Scientist: The surface in question spans helices, strands and loops of a STAS/SEC14 domain-containing protein from Chryseolinea soli. The binder is a nanobody, numbered sequentially rather than by an antibody scheme.

Target: MQLFFETDYIIISYDKANQVLVGKWKIAPTSAEFREGMNSLIAAMEHFKTGKILTDTTYLGTIHPNDQRWSATEWKQRATKVGYSKIAIIIPADVFTQMAVEDTINQLESPLLFAYFNNTEDAIDWIK

Starting binder: EVQLVESGGGLVQAGGSLRLSCVASGIKGSLFLVAWYRQPPGNERDWVATIQFGSPQYADSVKGRFTVSRDNAKNTLYLQMNSLEPEDTATYYCWDFFRAIWGQGTLVTVSS

A model of the two together, with the target as the first chain:
Amino acid sequence: MQLFFETDYIIISYDKANQVLVGKWKIAPTSAEFREGMNSLIAAMEHFKTGKILTDTTYLGTIHPNDQRWSATEWKQRATKVGYSKIAIIIPADVFTQMAVEDTINQLESPLLFAYFNNTEDAIDWIK
Amino acid sequence: EVQLVESGGGLVQAGGSLRLSCVASGIKGSLFLVAWYRQPPGNERDWVATIQFGSPQYADSVKGRFTVSRDNAKNTLYLQMNSLEPEDTATYYCWDFFRAIWGQGTLVTVSS
């Protein structure tokens, strides 16, 4: 694991063996901190030349809907330009157990693939 | 192809109520990050309410008057709008976060 970026609210590292960015939200960020962390993920994808992200959102909390929409629109558009293609999302275990198995792996008509997990091991096995 | 279809809009007197529905078609699973937005005439789309993994959030202007809910058996998102005010007049849109898609909207007009 190679450290790329760390603050009080997020740590971003590169897993060279699997060519995956690993982002962990350490506490619930403010709006500015959320956008800074998300933009740093774009910088990391460009730096390491990978489009695969594993993000641990266990402690992310509730994100303001305007920031959620920004991440799904402006951020996603910019991320795609640097190769963003696949994301594994670690969520709290109680949320994960509410999901049907088919809901945990999703595919859009776009090239982006995403899936939900309750642990890092399964997330790495899926994304690598 | 996944599509979101809103319904339940109409003309209502101030103080009245409406319930909006958002039905997803072409879906293989459930919608977990969905929101209601509204666009008043001549204005930008404003956030109204979100369900994030079953947890509701509301804009300050609608707290206590609007309730967002989900019926898993029908795969339908609802917005119950009570104590409607003329300022609530807008086209209401459903938004899916991960798919980044909007519905076509349903018009709500609140007369004074």

Colleague: All structures and binding effects here are computed, and none has been tested experimentally.

Scientist: Does Phe97Trp, in the binder's CDR3 loop, weaken or strengthen binding?

Colleague: Phe97 has no contacts to assign, since the starting design lacks a reliable pose. The substitution is predicted to strengthen binding greatly and becomes the running best. Trp97 lies against target Gln68 and Ala72 and hydrogen-bonds to Ser71 and the Gln68 backbone. Its larger ring, with an NH donor that phenylalanine lacks, probably anchors it on this helix.

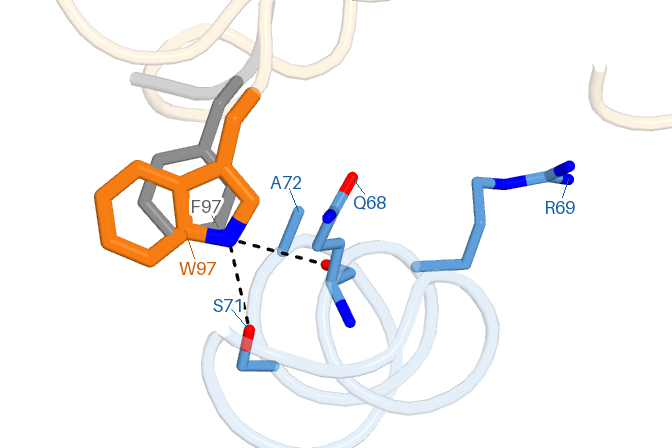
Phe97Trp beside target Gln68, Ser71 and Ala72, with the old side chain gray, the new one orange and target residues blue. Each close-up shows one of several predicted models, with close polar atoms joined by dashes; some don't hold up in repeat predictions, and the text doesn't count them.

Scientist: Binder Phe32, in CDR1, touches target Met99 and Tyr116, while binder Trp95 covers target Gln68, Arg69 and Ala72. How does Phe32Trp with Trp95Phe compare with the running best?

Colleague: Its predicted affinity falls far short, and no dependable pose emerges. One ring grows while the other shrinks, so either could spoil the fit.

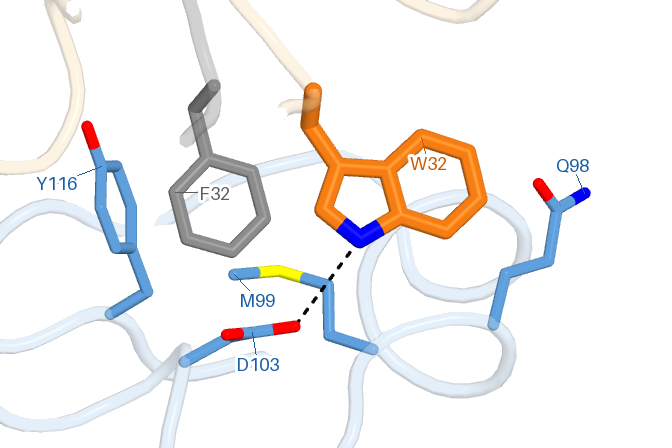
Phe32Trp with target Met99, Asp103 and Tyr116.

Scientist: Binder Ser30 hydrogen-bonds to target Asp103, and Phe53, in CDR2, rests on target Ile91 and Val95. How do Ser30Asp and Phe53Asp alter the interaction?

Colleague: It is greatly diminished in the model, with no convincing pose. One new carboxylate would face an acid and the other a hydrophobic patch; both are plausible liabilities.

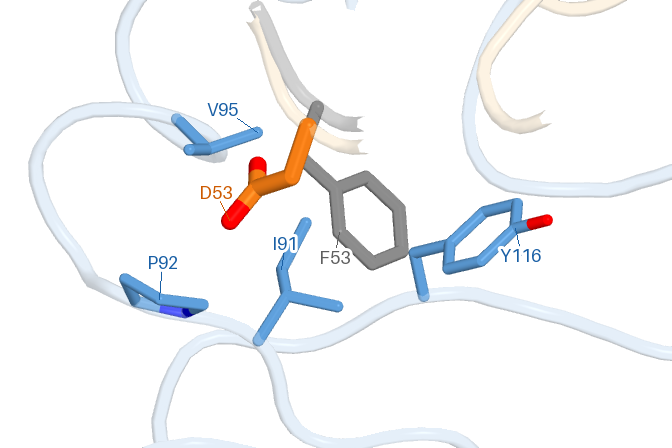
Phe53Asp, overlaid on the earlier pose, with target Ile91, Val95 and Tyr116.

Scientist: Would binding be better or worse after Ser30Tyr and Thr50Leu? Ser30 has that Asp103 bond, and binder Thr50 hydrogen-bonds to target Gln68.

Colleague: Far worse, by prediction. Tyr30 meets target Gln98 instead, and Leu50 meets Thr62 and Pro65. Target Gln68 loses its hydrogen bonds to binder positions 50 and 57, suggesting that the added bulk disrupts a polar network.

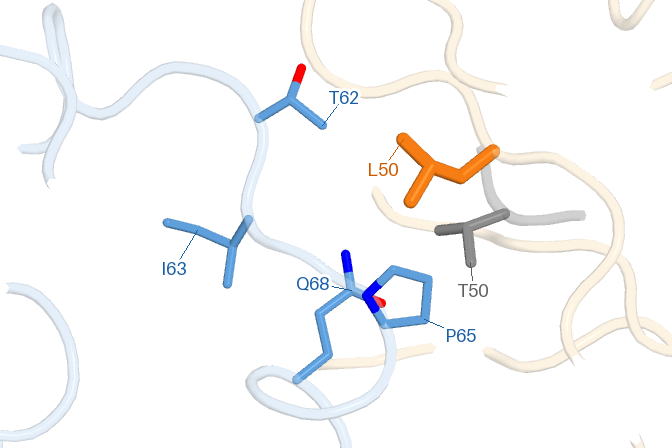
Thr50Leu with target Thr62, Pro65 and Gln68.

Scientist: Binder Gly29 grazes target Glu102 and Asp103, and Trp97 holds target Gln68, Ser71 and Ala72. Is Gly29Ser with Trp97Phe an improvement?

Colleague: No, a large predicted step backward, leaving the pose uncertain. Restoring the starting phenylalanine could explain that alone, so we learn little about Ser29.

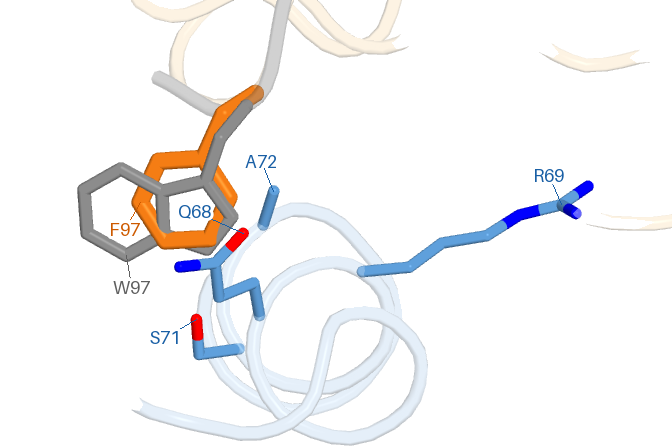
Trp97Phe with target Gln68, Ser71 and Ala72.

Scientist: Binder Phe32 touches target Met99 and Tyr116, and binder Phe98 covers target Ile87, Ile89, Leu112 and Phe114. With Phe32Trp and Phe98Ser, is the complex more or less stable?

Colleague: Much less stable, as modeled. Trp32 finds target Gln98, Met99 and Asp103, hydrogen-bonding to the last, but Ser98 retains only Phe114. Uncovering that hydrophobic patch is a likely cost, though Trp32 may contribute.

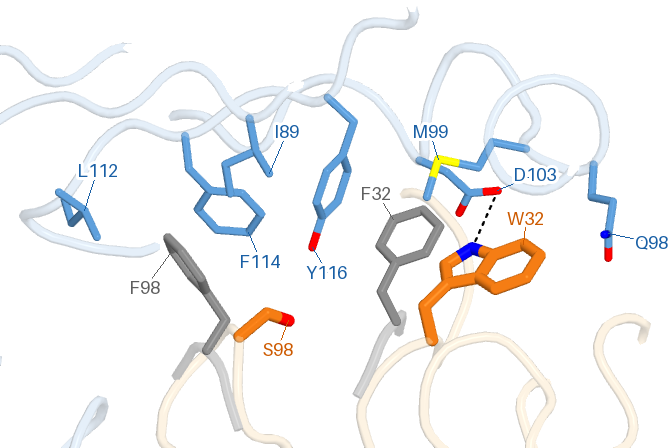
Phe98Ser and Phe32Trp with target Ile89, Met99, Asp103 and Phe114.

Scientist: Binder Ser30 bonds to target Asp103, and binder Ser55 just brushes target Thr62. Do Ser30Gly and Ser55Arg weaken or strengthen binding?

Colleague: They strengthen it in the prediction, and both carry forward. The Gly30 backbone and binder Arg99 hydrogen-bond to target Asn106, while Arg55 only skims target Pro92. Glycine may let CDR1 settle differently, but the substitutions aren't separated.

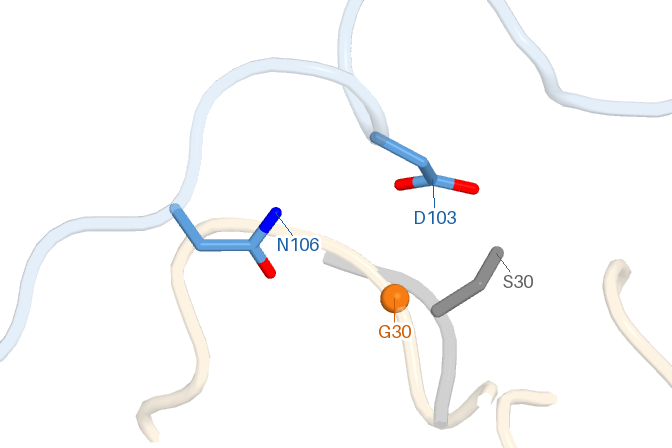
Ser30Gly with target Asp103 and Asn106.

Scientist: Binder Phe53 now sits among target Ile91, Val95, Met99 and Tyr116. How does Phe53Asn compare with the running best?

Colleague: It falls short in predicted affinity. Asn53 keeps only Val95, and binder Phe32 trades target Met99 and Asp103 for Ile91. A small amide probably cannot fill this hydrophobic site as the ring does.

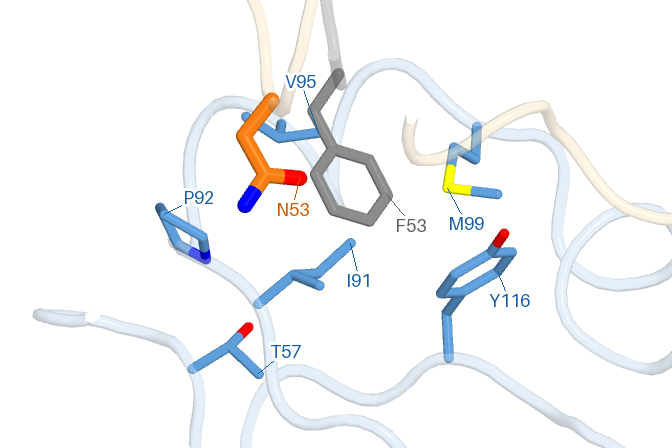
Phe53Asn with target Ile91, Val95, Met99 and Tyr116.

Scientist: How do Phe32Tyr and Thr50Ala alter the interaction? Phe32 contacts target Met99 and Asp103, and Thr50 bonds to target Gln68.

Colleague: The computed interaction is diminished. Tyr32 adds hydrogen bonds to target Asp103 and the Ala100 backbone, but Ala50 touches Pro65 instead of Gln68. The pose shifts, and binder Phe53 leaves target Ile91 and Tyr116. Those losses seem to outweigh the new bonds.

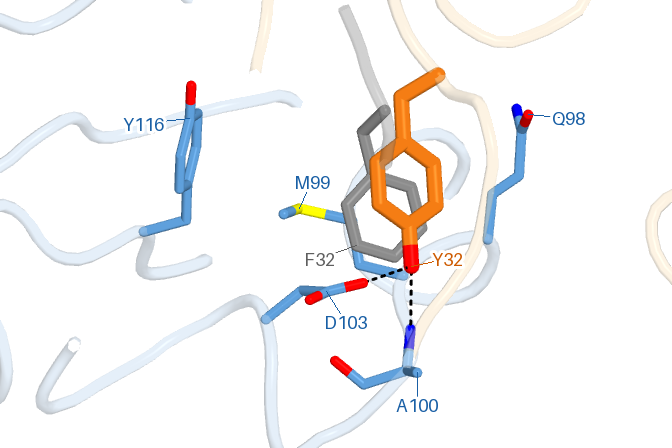
Phe32Tyr with target Met99, Ala100 and Asp103.

Scientist: Binder Phe53 fills its hydrophobic site, and Trp95 lies along target Gln68, Arg69 and Ala72. Would binding be better or worse after Phe53Asn and Trp95Tyr?

Colleague: Far worse, the model suggests, with no settled pose. Asn53 alone still has one, so tyrosine probably adds damage by covering the helix less well than tryptophan.

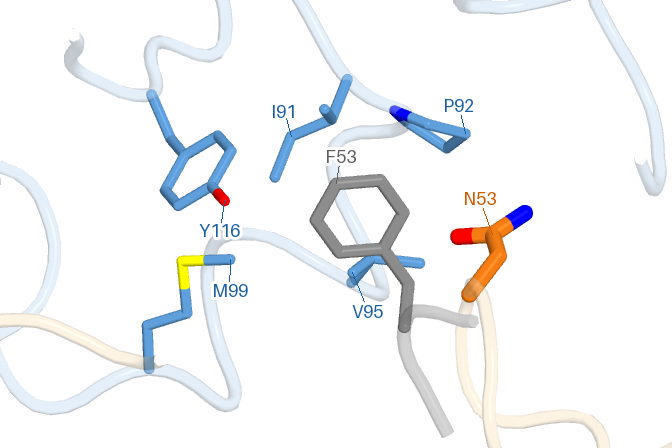
Phe53Asn, superimposed on the earlier pose, with target Ile91, Val95 and Met99.

Scientist: Binder Gln57 touches target Thr62 and hydrogen-bonds to the Ile63 backbone. Is Gln57Tyr an improvement when paired with Phe53Gln at the hydrophobic site?

Colleague: No, it is predicted to be a major setback and cannot be placed reliably. Hydrophobic packing and an amide's hydrogen bond are both at risk, and either could matter.

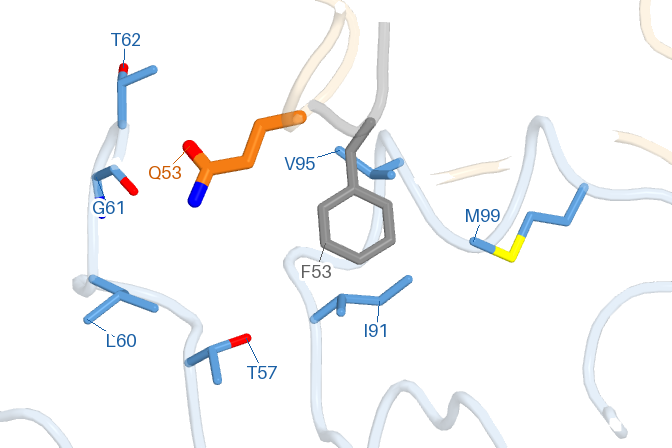
Phe53Gln, overlaid on the earlier pose, with target Ile91, Val95 and Met99.

Scientist: Binder Lys28 shares a backbone-to-backbone hydrogen bond with target Gln107, and Phe53 has its usual partners. With Lys28Asn and Phe53Ser, is the complex more or less stable?

Colleague: Less stable, by prediction. Asn28 merely grazes target Thr104 and Ile105, Ser53 keeps only Val95, and binder Arg99 loses target Asn106 and Leu108. The resemblance to Phe53Asn suggests the missing ring contributes.

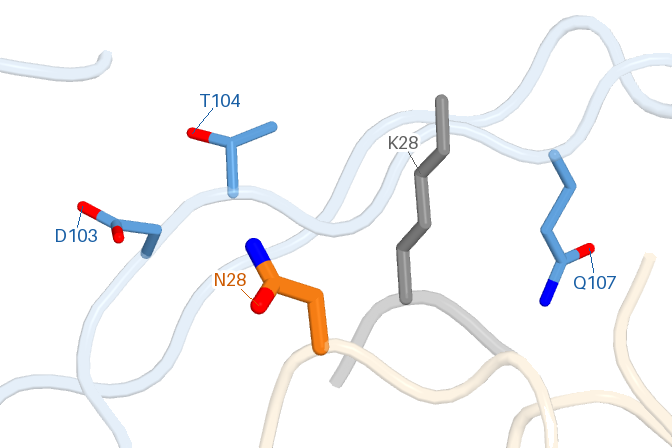
Lys28Asn with target Asp103, Thr104 and Gln107.

Scientist: Binder Gln52 touches target Thr62 and hydrogen-bonds to the backbone at Gly61 and Ile63. Does Gln52Tyr weaken or strengthen binding?

Colleague: It sharply weakens predicted binding, and the pose becomes unreliable. Glutamine's slender amide can both donate and accept bonds along this loop, an arrangement a bulky ring probably cannot reproduce.

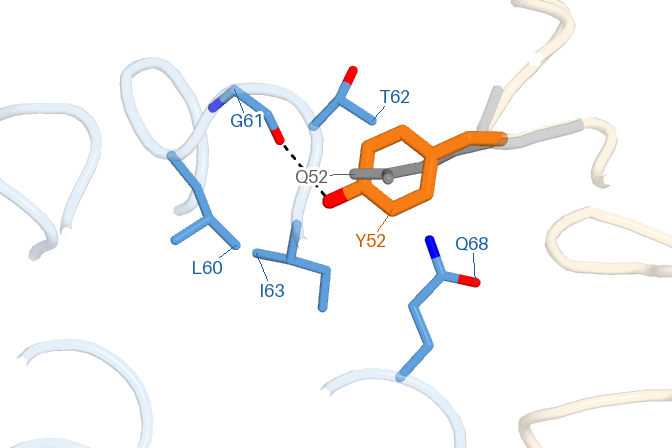
Gln52Tyr with target Gly61, Thr62 and Ile63.

Scientist: Binder Trp97 now contacts target Ile63 and Gln68, keeping its bonds to Ser71 and the Gln68 backbone. How does Trp97Phe alone compare with the running best?

Colleague: It falls far below in the model, without a trustworthy pose. This isolates the tryptophan's importance, presumably through its breadth and hydrogen bonding.

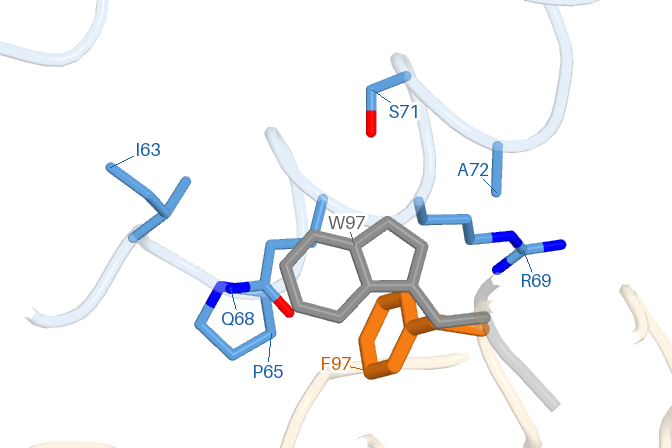
Trp97Phe with target Ile63, Gln68 and Ser71.

Scientist: Binder Arg55 skims target Pro92, and binder Phe98 rests on target Ile89 and Phe114. How do Arg55Ser and Phe98Met alter the interaction?

Colleague: The predicted interaction is enhanced, making this the running best. Ser55 brushes target Thr62, and Met98 keeps both of phenylalanine's partners. Flexible methionine might fit the strands more comfortably, but the contacts don't explain the gain or assign the credit.

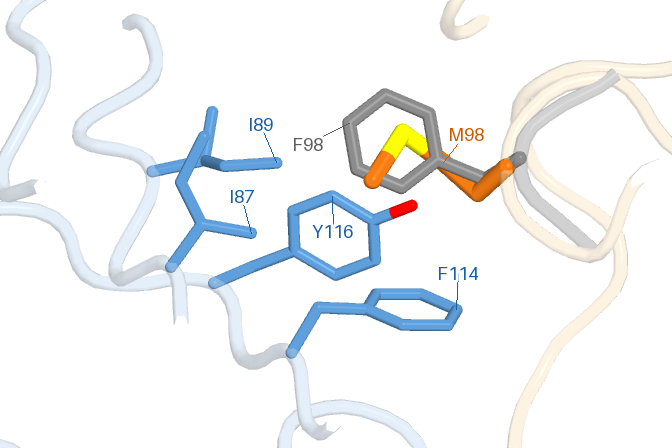
Phe98Met with target Ile89 and Phe114.

Scientist: Binder Arg99 hydrogen-bonds to target Asn106 and leans on Phe114. Would binding be better or worse after Arg99Leu?

Colleague: Neither; predicted binding is similar, so Arg99 stays. Leu99 keeps Phe114 and gives up the Asn106 bond. That bond may be dispensable, or offset by new contacts such as binder Ile27 against target Leu108.

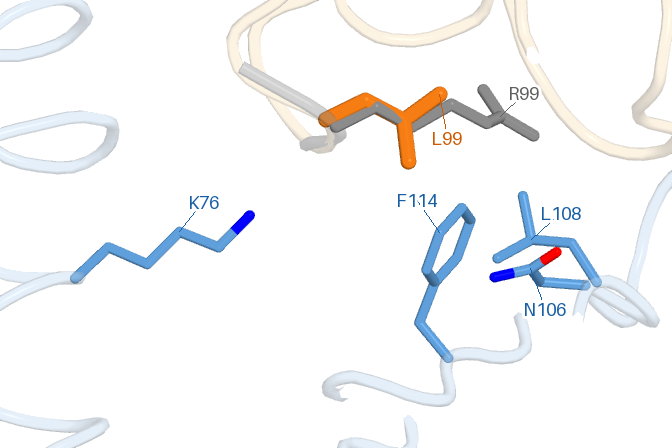
Arg99Leu with target Asn106, Leu108 and Phe114.

Scientist: Binder Ser55 brushes target Thr62, while Gln57 touches it and bonds to the Ile63 backbone. Is Ser55Arg with Gln57Glu an improvement?

Colleague: No, a predicted step backward. Arg55 finds no lasting partner, Glu57 keeps Thr62 without the backbone bond, and binder Thr50 loses target Gln68. Glutamate lacks glutamine's hydrogen-bond donor, which may matter, though Arg55 could share the blame.

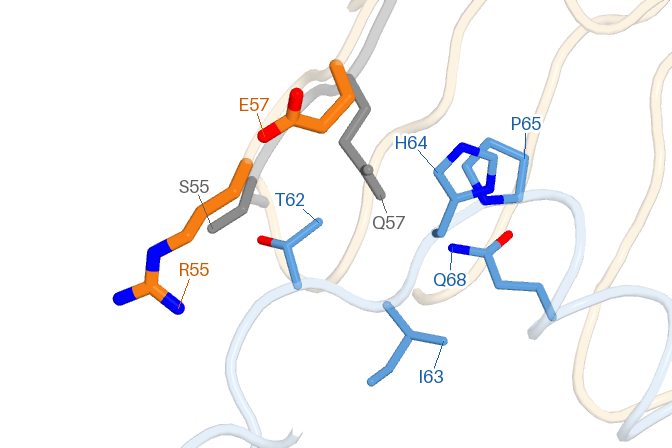
Gln57Glu and Ser55Arg with target Thr62, Ile63 and Gln68.

Scientist: Binder Phe53 holds target Ile91, Val95, Met99 and Tyr116, and Gln57 holds target Thr62 and Ile63. With Phe53Asn and Gln57Glu, is the complex more or less stable?

Colleague: Much less stable, as computed. Asn53 reaches only target Pro92, Glu57 only Thr62, and binder Thr50 again loses target Gln68. Losses in hydrophobic packing and polar bonding probably compound.

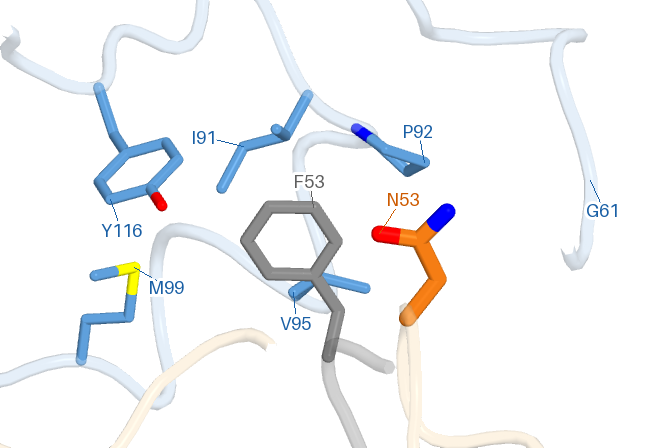
Phe53Asn with target Ile91, Pro92, Val95 and Tyr116.

Scientist: Which design comes out best overall?

Colleague: The one carrying Ser30Gly, Phe97Trp and Phe98Met, with position 55 back to serine. It has a confidently modeled interface and far better predicted binding than the start.

Final binder: EVQLVESGGGLVQAGGSLRLSCVASGIKGGLFLVAWYRQPPGNERDWVATIQFGSPQYADSVKGRFTVSRDNAKNTLYLQMNSLEPEDTATYYCWDWMRAIWGQGTLVTVSS

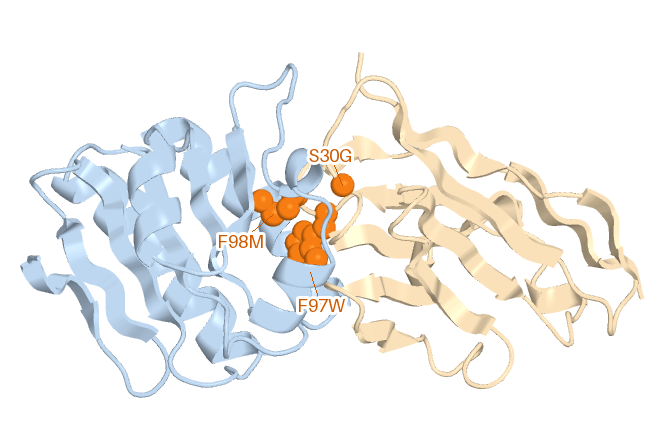
The final complex, with the target pale blue, the binder pale orange and side chains that differ from the start as orange spheres.

Scientist: What does this target want from a binder?

Colleague: The predictions favor tryptophans at binder positions 97 and 95 against the target's Gln68 helix, with the clearest evidence for 97. Framework residues Tyr37, Trp47 and Trp102 add packing on target Pro65 and Arg69. Hydrophobic patches suit binder Phe53 near target Ile91 and Val95, Phe32 on target Met99, and methionine or phenylalanine at binder 98 on target Ile89 and Phe114.

The target's Gly61 to Ile63 backbone favors neutral amides at binder 52 and 57, while target Gln68 pairs with the hydroxyl-bearing binder Thr50. The best design also has glycine at 30, and 99 accepts arginine or leucine. The predictions argue against smaller rings at 95 or 97, polar replacements at 53 or 98, tyrosine at 52 and glutamate at 57, although several of those appear only in paired substitutions.